A methionine on an exposed strand marked the centre of the binding site, flanked by a mix of nonpolar and polar side chains. The target was the YcgL domain-containing protein HDN1F_33620 from Pseudomonadota, or possibly one domain of it, and the binder was a helical minibinder of 92 residues. All structures and binding effects described here were model predictions, and experiments might show something different.

Target sequence: MLLCSIYKSPKKEGMYLYVPRKELFAKVPEALMDAFGRPAHVMDMLLQPGKKLANADIDKVMAEVREKGFYLQMPPVSDENLLDRHRRS

Starting binder: SEEEERARNYRAAAREVRRVIAEMIAFAERVMEREGLDPERAREIIERHIRLLRRFLRDHGGGEHAPQKLRDMYEVVQYDMEEAVAEQRAAQ

Predicted complex (target, then binder):
């Protein structure tokens, strides 16, 4: 089990940052924080194997938070963009 | 429309907030009875989490999956109360 705090980016729509509640941003690179902007707290969450996340693999999120001290969730790619890429290929 | 979808999501999230508040109060009562958690400490935890739930509803309640996220927030309430019991026992 891993207790995280989740923050939303004011600069990048759909971008979220998962950090351990105990350490918060201590291990997040300064350049990433500059690009992310002032973090807006969304919620805390208890991460554990089998938890379903909307746009992320729970095992990957837990591993990255344990190993790097954060997980950066990128915005999802729209269905319209996926269809365009498929047609072009 | 997107506005209508956000309104529907918000109403579902508002119902879930009410359920979570009722469940956390019931959980706190059980922890006080079975584990001896100090009632003042339990009250402090409940009040803090009610503020967090209401803020989440205000700021994110119109979003996709808001009820599930509120269920996830309830897990943190349980964790915080169990941690408070452990802290209390260590101080005795």

The binder met the target with its second and third helices. From helix 2, Arg55 hydrogen-bonded to target His41 and lay against it, while Phe56 and His60 covered target Val42. From helix 3, Lys69 and Met73 touched the central methionine, target Met43. Binder Val76 sat among target Leu3, Asp44 and Met45, and binder Tyr79 rested on target Leu3 and Leu46.

Charges bordered this patch. Binder Asp72 and Glu75 formed salt bridges with target Lys51, and Asp72 also touched target Met45. Binder Asp80 paired with target Arg21, which lay close to the like charge of binder Arg48.

## Design 1: p.His60Leu and p.Val76Leu

With p.His60Leu and p.Val76Leu, the binder scored far below the starting design. His60 had touched target Val42, and Val76 had fitted against target Leu3, Asp44 and Met45. The variant could not be placed reliably on the target. Leucine suits a nonpolar surface chemically, so shape may have been the difficulty, but this design could not separate the two edits. Neither was kept.

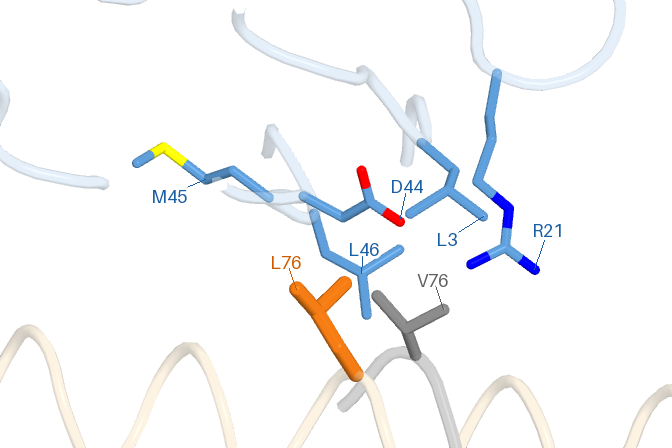
Binder edit p.Val76Leu, with the old side chain in gray, the new one in orange, and target Leu3, Arg21, Asp44, Met45 and Leu46 in blue. Here and below, any dashes link polar atoms that lie close in one sampled model; the discussion ignores those that don't recur across predictions.

## Design 2: p.Arg55Met and p.Met73Gln

Combining p.Arg55Met with p.Met73Gln greatly reduced predicted binding relative to the start, which remained the best design so far. Methionine could not reproduce arginine's hydrogen bonding to target His41, and glutamine put a polar amide where Met73 had met target Met43. Either change could have done the harm, and no dependable complex emerged to distinguish them.

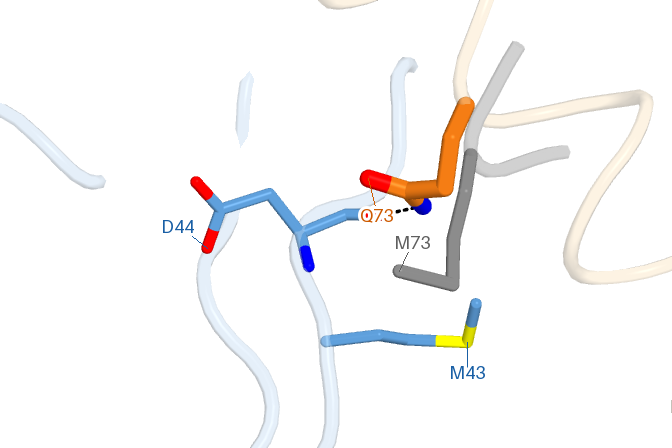
Binder edit p.Met73Gln beside target Met43 and Asp44.

## Design 3: p.Tyr79Gln

The single edit p.Tyr79Gln scored far below the start and was dropped. The tyrosine on helix 3 had lain across target Leu3 and Leu46, whereas with glutamine the binding arrangement became uncertain. An aromatic ring offers leucines a broad nonpolar face, which a smaller, polar amide probably could not replace.

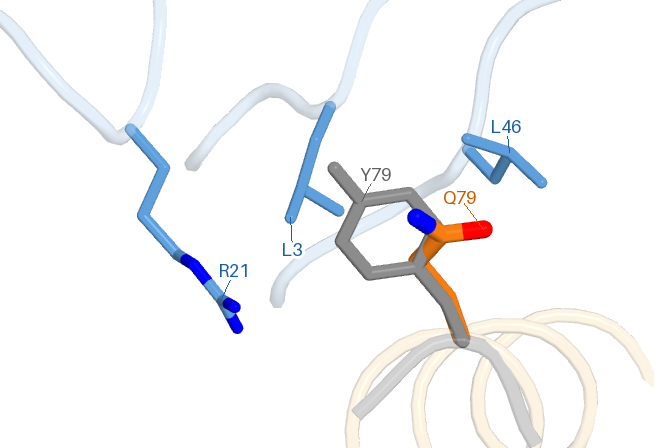
Binder edit p.Tyr79Gln with target Leu3, Arg21 and Leu46.

## Design 4: p.Glu5Arg

After p.Glu5Arg, predicted binding was essentially unchanged. Neither side chain at this helix 1 position made a lasting contact with the target, which probably explained why a charge reversal was tolerated. Elsewhere, binder Asp72 settled against target Lys51 without evident benefit. The starting design was retained.

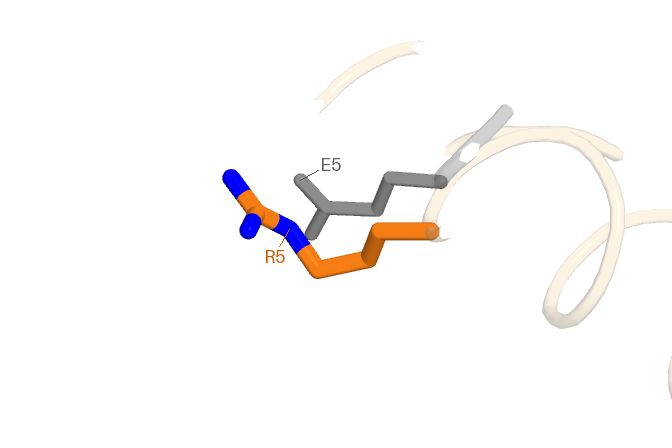
Binder edit p.Glu5Arg, with no target residue near enough to be drawn.

## Design 5: p.Met73Trp

The edit p.Met73Trp sharply reduced predicted binding compared with the start and was not kept. Binder Met73 had nestled against target Met43, but the tryptophan variant had no trustworthy placement. Both residues are hydrophobic, so the likely problem was fit: a slender methionine can bend around its neighbour, while a rigid indole needs much more room.

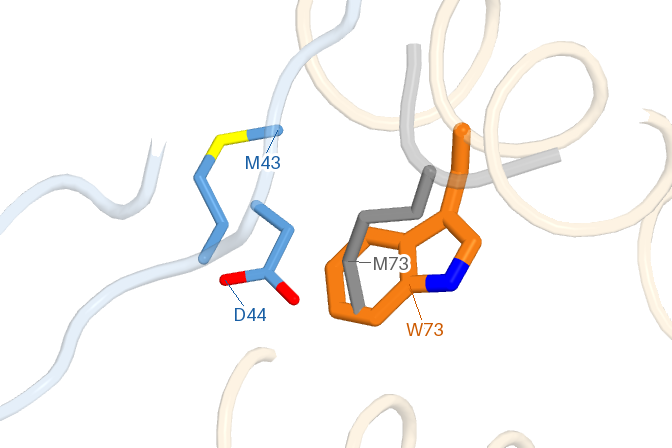
Binder edit p.Met73Trp next to target Met43 and Asp44.

## Design 6: p.His65Asn

A binder carrying p.His65Asn scored about level with the start, which stayed in place. This loop residue only grazed target Ala54, whether as histidine or as asparagine, so little seemed to depend on the exchange. Binder Arg48 also no longer lay close to target Arg21, but separating those positive charges brought no clear gain.

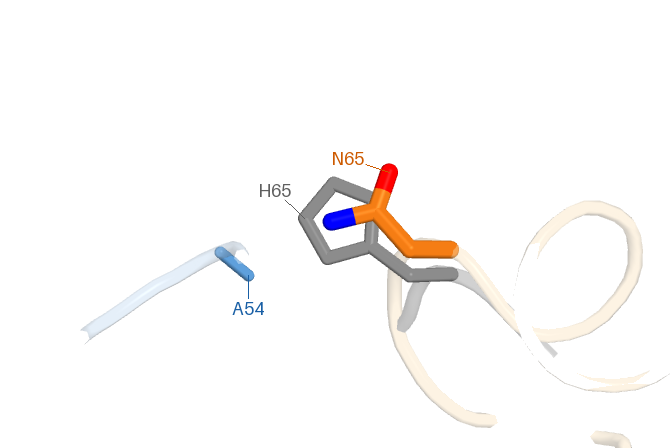
Binder edit p.His65Asn near target Ala54.

## Design 7: p.Arg55Glu

Predicted binding was reduced by p.Arg55Glu, and the start remained the best design so far. Arginine had both lain along target His41 and hydrogen-bonded to it, whereas glutamate held no consistent contact. Being shorter, and unable to donate hydrogen bonds in its charged form, glutamate presumably could fill neither role.

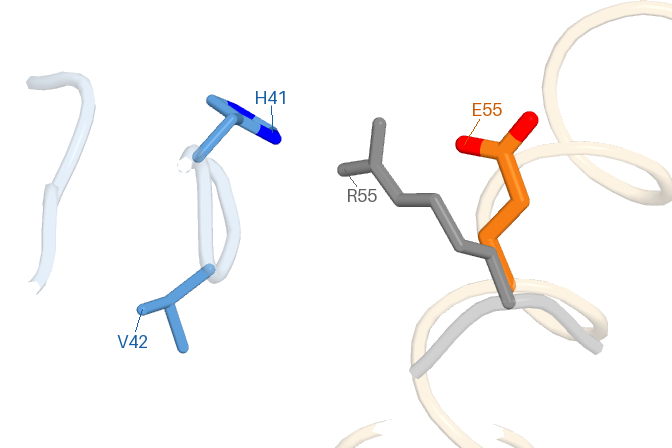
Binder edit p.Arg55Glu with target His41 and Val42.

## Design 8: p.Met24Ala and p.Arg34Glu

Together, p.Met24Ala and p.Arg34Glu scored above the start, and both were carried forward in the new best design so far. The two positions lay on helix 1 and had no persistent contact with the target before or after, so the contacts did not explain the gain. An effect on the binder's fold or overall charge was possible, but neither edit could be credited alone.

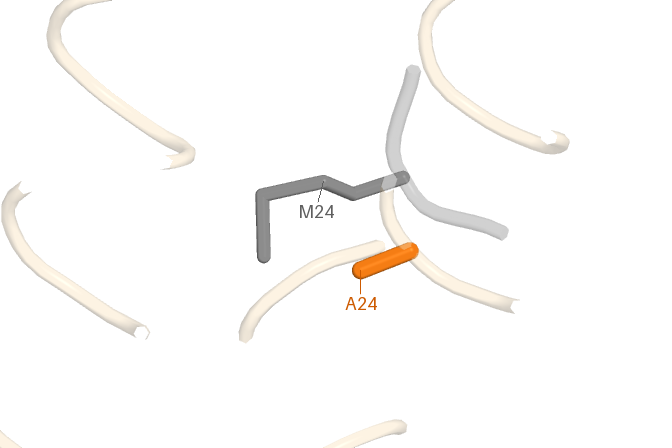
Binder edit p.Met24Ala, with no target residue close enough to appear.

## Design 9: p.Arg6Val and p.Asp80Ala

Adding p.Arg6Val and p.Asp80Ala gave a binder that scored far below design 8, and both edits were discarded. Arg6 on helix 1 had made no regular target contact, while Asp80 on helix 3 had formed a salt bridge with target Arg21. The variant could not be positioned with confidence. Loss of the salt bridge was the more obvious suspect, although valine is a poor helix former and might also have contributed.

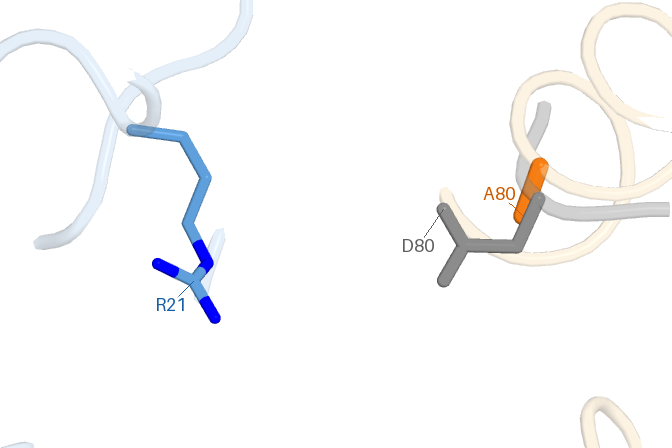
Binder edit p.Asp80Ala beside target Arg21.

## Design 10: p.His60Met

With p.His60Met, predicted binding was improved over design 8. Histidine on helix 2 had touched target Val42, and methionine kept that contact while also reaching target Tyr16. Binder Arg55 gained a hydrogen bond to the backbone of target Val42 as well. A flexible, sulfur-containing chain often sits well against aromatic rings, and here it probably extended the nonpolar interface. The edit joined the best design so far.

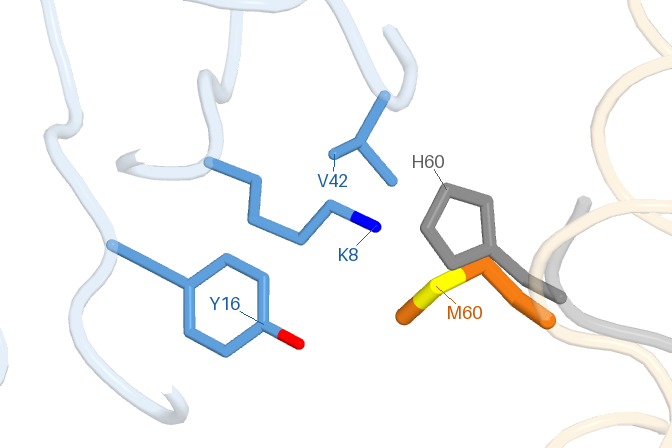
Binder edit p.His60Met with target Lys8, Tyr16 and Val42.

## Design 11: p.Lys69Asn

The p.Lys69Asn variant scored above design 10 and became the best design so far. Lysine and asparagine at this helix 3 position both leaned on target Met43, so the contacts offered no clear explanation. One possibility was that a short, neutral side chain cost less to hold beside a nonpolar methionine than a long, charged one.

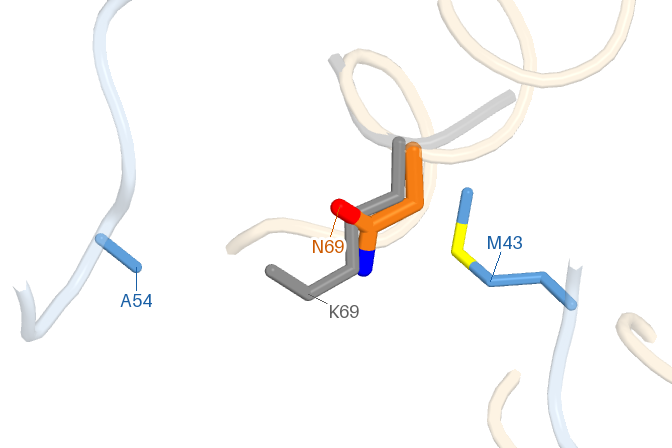
Binder edit p.Lys69Asn near target Met43 and Ala54.

## Design 12: p.Phe56Gly

The edit p.Phe56Gly greatly reduced predicted binding relative to design 11 and was set aside. Phenylalanine had covered target Val42, which glycine scarcely reached, and the binder shifted. Its Leu52 came against target His41, its Arg55 lost hydrogen bonds to target His41 and the Val42 backbone, and its Met60 left target Tyr16. The ring therefore seemed to hold its neighbours in register, though glycine may also have loosened helix 2.

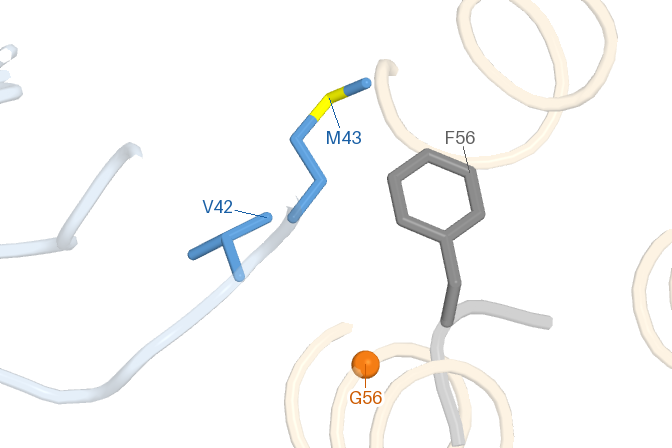
Binder edit p.Phe56Gly with target Val42 and Met43.

## Design 13: p.Phe56Asp and p.Glu75Lys

The pair p.Phe56Asp and p.Glu75Lys scored far below design 11, and neither was kept. No reliable bound structure was obtained. Aspartate brought a charge to the position that had covered nonpolar target Val42, while lysine replaced a salt-bridge partner of target Lys51 with a like charge. Both were plausible penalties, and their shares remained unknown.

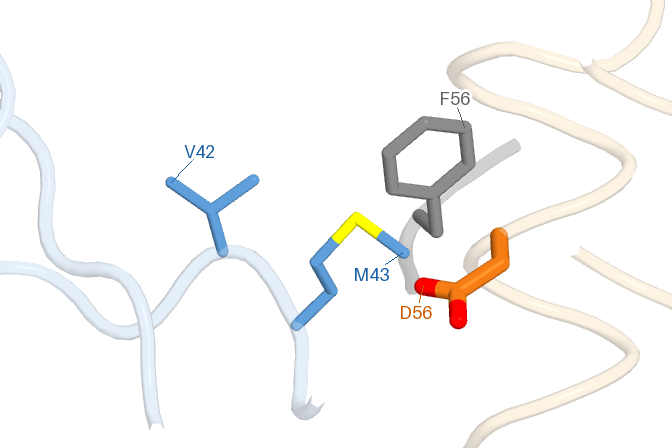
Binder edit p.Phe56Asp beside target Val42 and Met43.

## Design 14: p.Val76Leu

Made alone, p.Val76Leu left predicted binding severely reduced, so design 11 stood. Valine's fit against target Leu3, Asp44 and Met45 gave way to an uncertain placement of the whole binder. Leucine is only one carbon larger and branches farther from the backbone, which suggested a tightly limited space. This edit might have been enough to account for design 1, though that did not clear its partner.

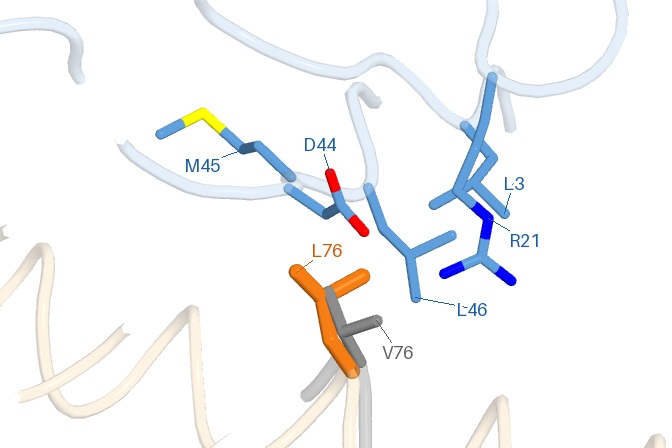
Binder edit p.Val76Leu among target Leu3, Arg21, Asp44, Met45 and Leu46.

## Design 15: p.Arg55Ala and p.Met73Gln

Carrying p.Arg55Ala and p.Met73Gln, the binder scored far below design 11 and went no further. In that parent, Arg55 lay against target His41 and hydrogen-bonded to its side chain and to the backbone of target His41 and Val42. Alanine's methyl group could make none of those bonds, and glutamine again made a partner of target Met43 polar. The variant had no convincing bound arrangement, and the two effects could not be separated.

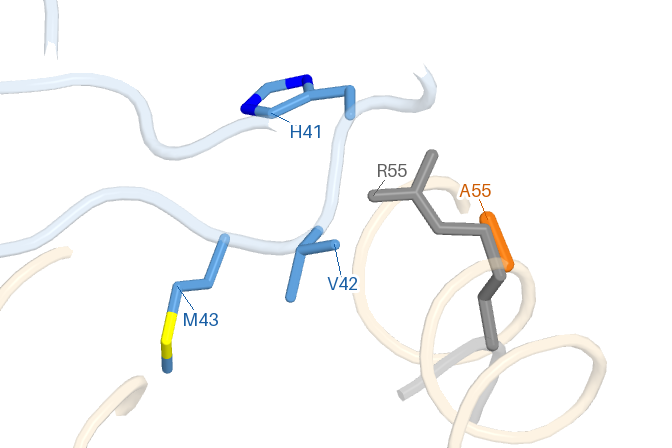
Binder edit p.Arg55Ala with target His41, Val42 and Met43.

## Design 16: p.Met60His

Restoring the starting residue with p.Met60His reduced predicted binding, and design 11 kept its methionine. Histidine still touched target Val42 but no longer reached target Tyr16, and binder Arg55 lost its hydrogen bond to the Val42 backbone. This mirrored design 10 and strengthened the inference that those interactions underlay methionine's advantage.

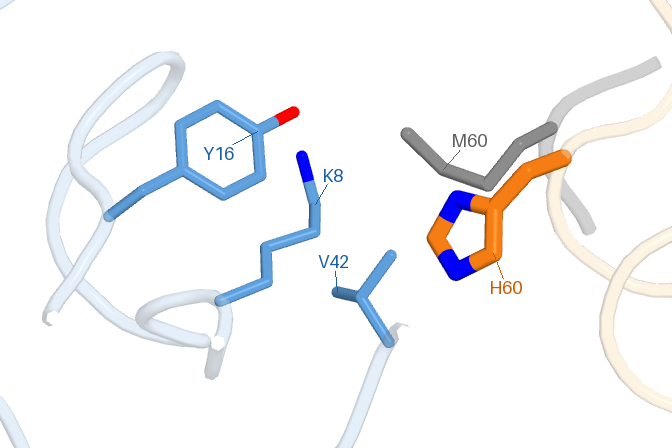
Binder edit p.Met60His near target Lys8, Tyr16 and Val42.

## Design 17: p.Arg55Met

On its own, p.Arg55Met scored far below design 11 and was rejected. Arginine's interactions with target His41 and Val42 disappeared, and methionine found no stable contact in their place. Binder Phe56 gained a contact with target Met43, which did not compensate. Taken with the glutamate variant, this suggested that the position needed arginine's hydrogen-bond donors as well as its reach.

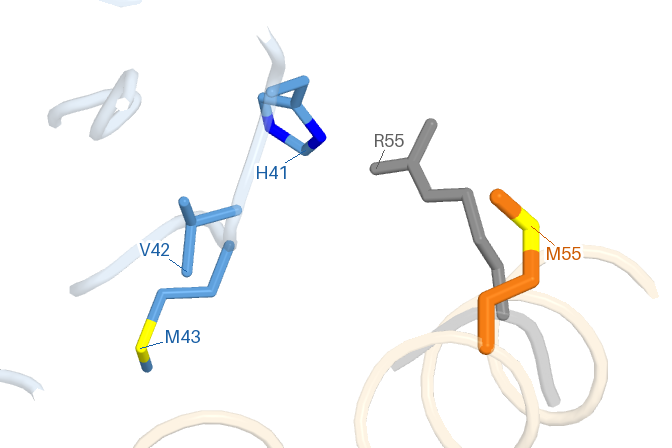
Binder edit p.Arg55Met beside target His41, Val42 and Met43.

## Design 18: p.Val76Arg

With p.Val76Arg, predicted binding was heavily reduced, leaving design 11 as the best design so far. Valine had sat against target Leu3, Asp44 and Met45, but the arginine variant could not be placed with any assurance. Although the aspartate might have seemed an inviting partner for a positive charge, a space apparently too tight for leucine was unlikely to hold arginine.

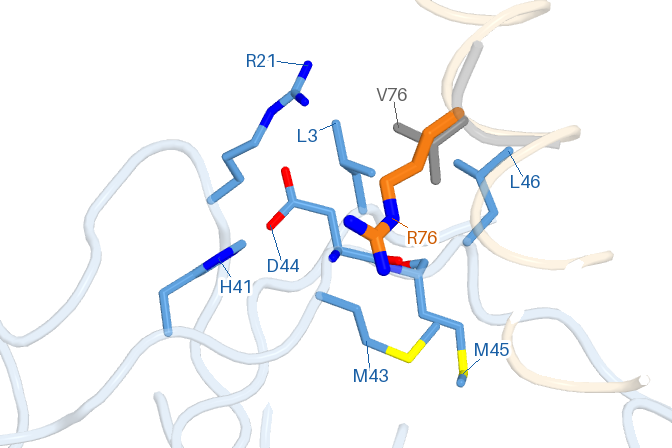
Binder edit p.Val76Arg, with the variant laid onto the earlier design's pose, among target residues including Leu3, Asp44 and Met45.

## Design 19: p.Met60Leu

The p.Met60Leu variant scored far below design 11 and was not adopted. Methionine had touched target Tyr16 and Val42, while leucine maintained contact with neither. Since even histidine had reached Val42, hydrophobicity alone did not appear sufficient. Leucine's shorter, branched chain probably could not follow methionine's path to the target.

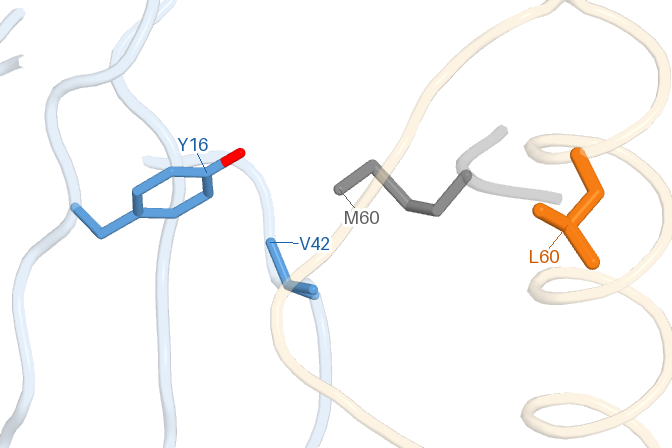
Binder edit p.Met60Leu with target Tyr16 and Val42.

## The best design and what the target favored

Design 11 was the best overall. It carried p.Met24Ala, p.Arg34Glu, p.His60Met and p.Lys69Asn, scored far above the start, and had a confidently predicted interface.

Final binder: SEEEERARNYRAAAREVRRVIAEAIAFAERVMEEEGLDPERAREIIERHIRLLRRFLRDMGGGEHAPQNLRDMYEVVQYDMEEAVAEQRAAQ

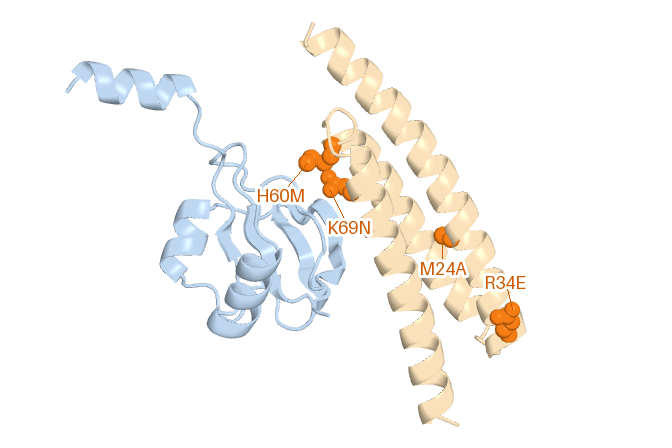
The whole final complex, with the target in pale blue, the binder in pale orange, and the side chains that differ from the start as orange spheres.

The predictions favored a binder whose side chains closely matched the shape of the target strand from His41 to Leu46. On helix 2, that meant arginine at 55 to hydrogen-bond with target His41 and the strand backbone, phenylalanine at 56 to cover target Val42, and flexible methionine at 60 to span target Val42 and Tyr16. On helix 3, it meant asparagine over lysine at 69 and methionine at 73 beside target Met43, compact valine at 76 against target Leu3, Asp44 and Met45, and aromatic tyrosine at 79 over target Leu3 and Leu46.

At the edge, the favored designs kept binder Asp72 and Glu75 opposite target Lys51, and binder Asp80 opposite target Arg21, although no single edit tested those salt bridges. Helix 1 and the loop at position 65 offered some room for change. The predictions argued against added bulk at binder positions 73 and 76, removal of the rings at 56 and 79, loss of arginine at 55, and leucine at 60. At this site, even exchanging one hydrophobic residue for another could greatly reduce predicted binding.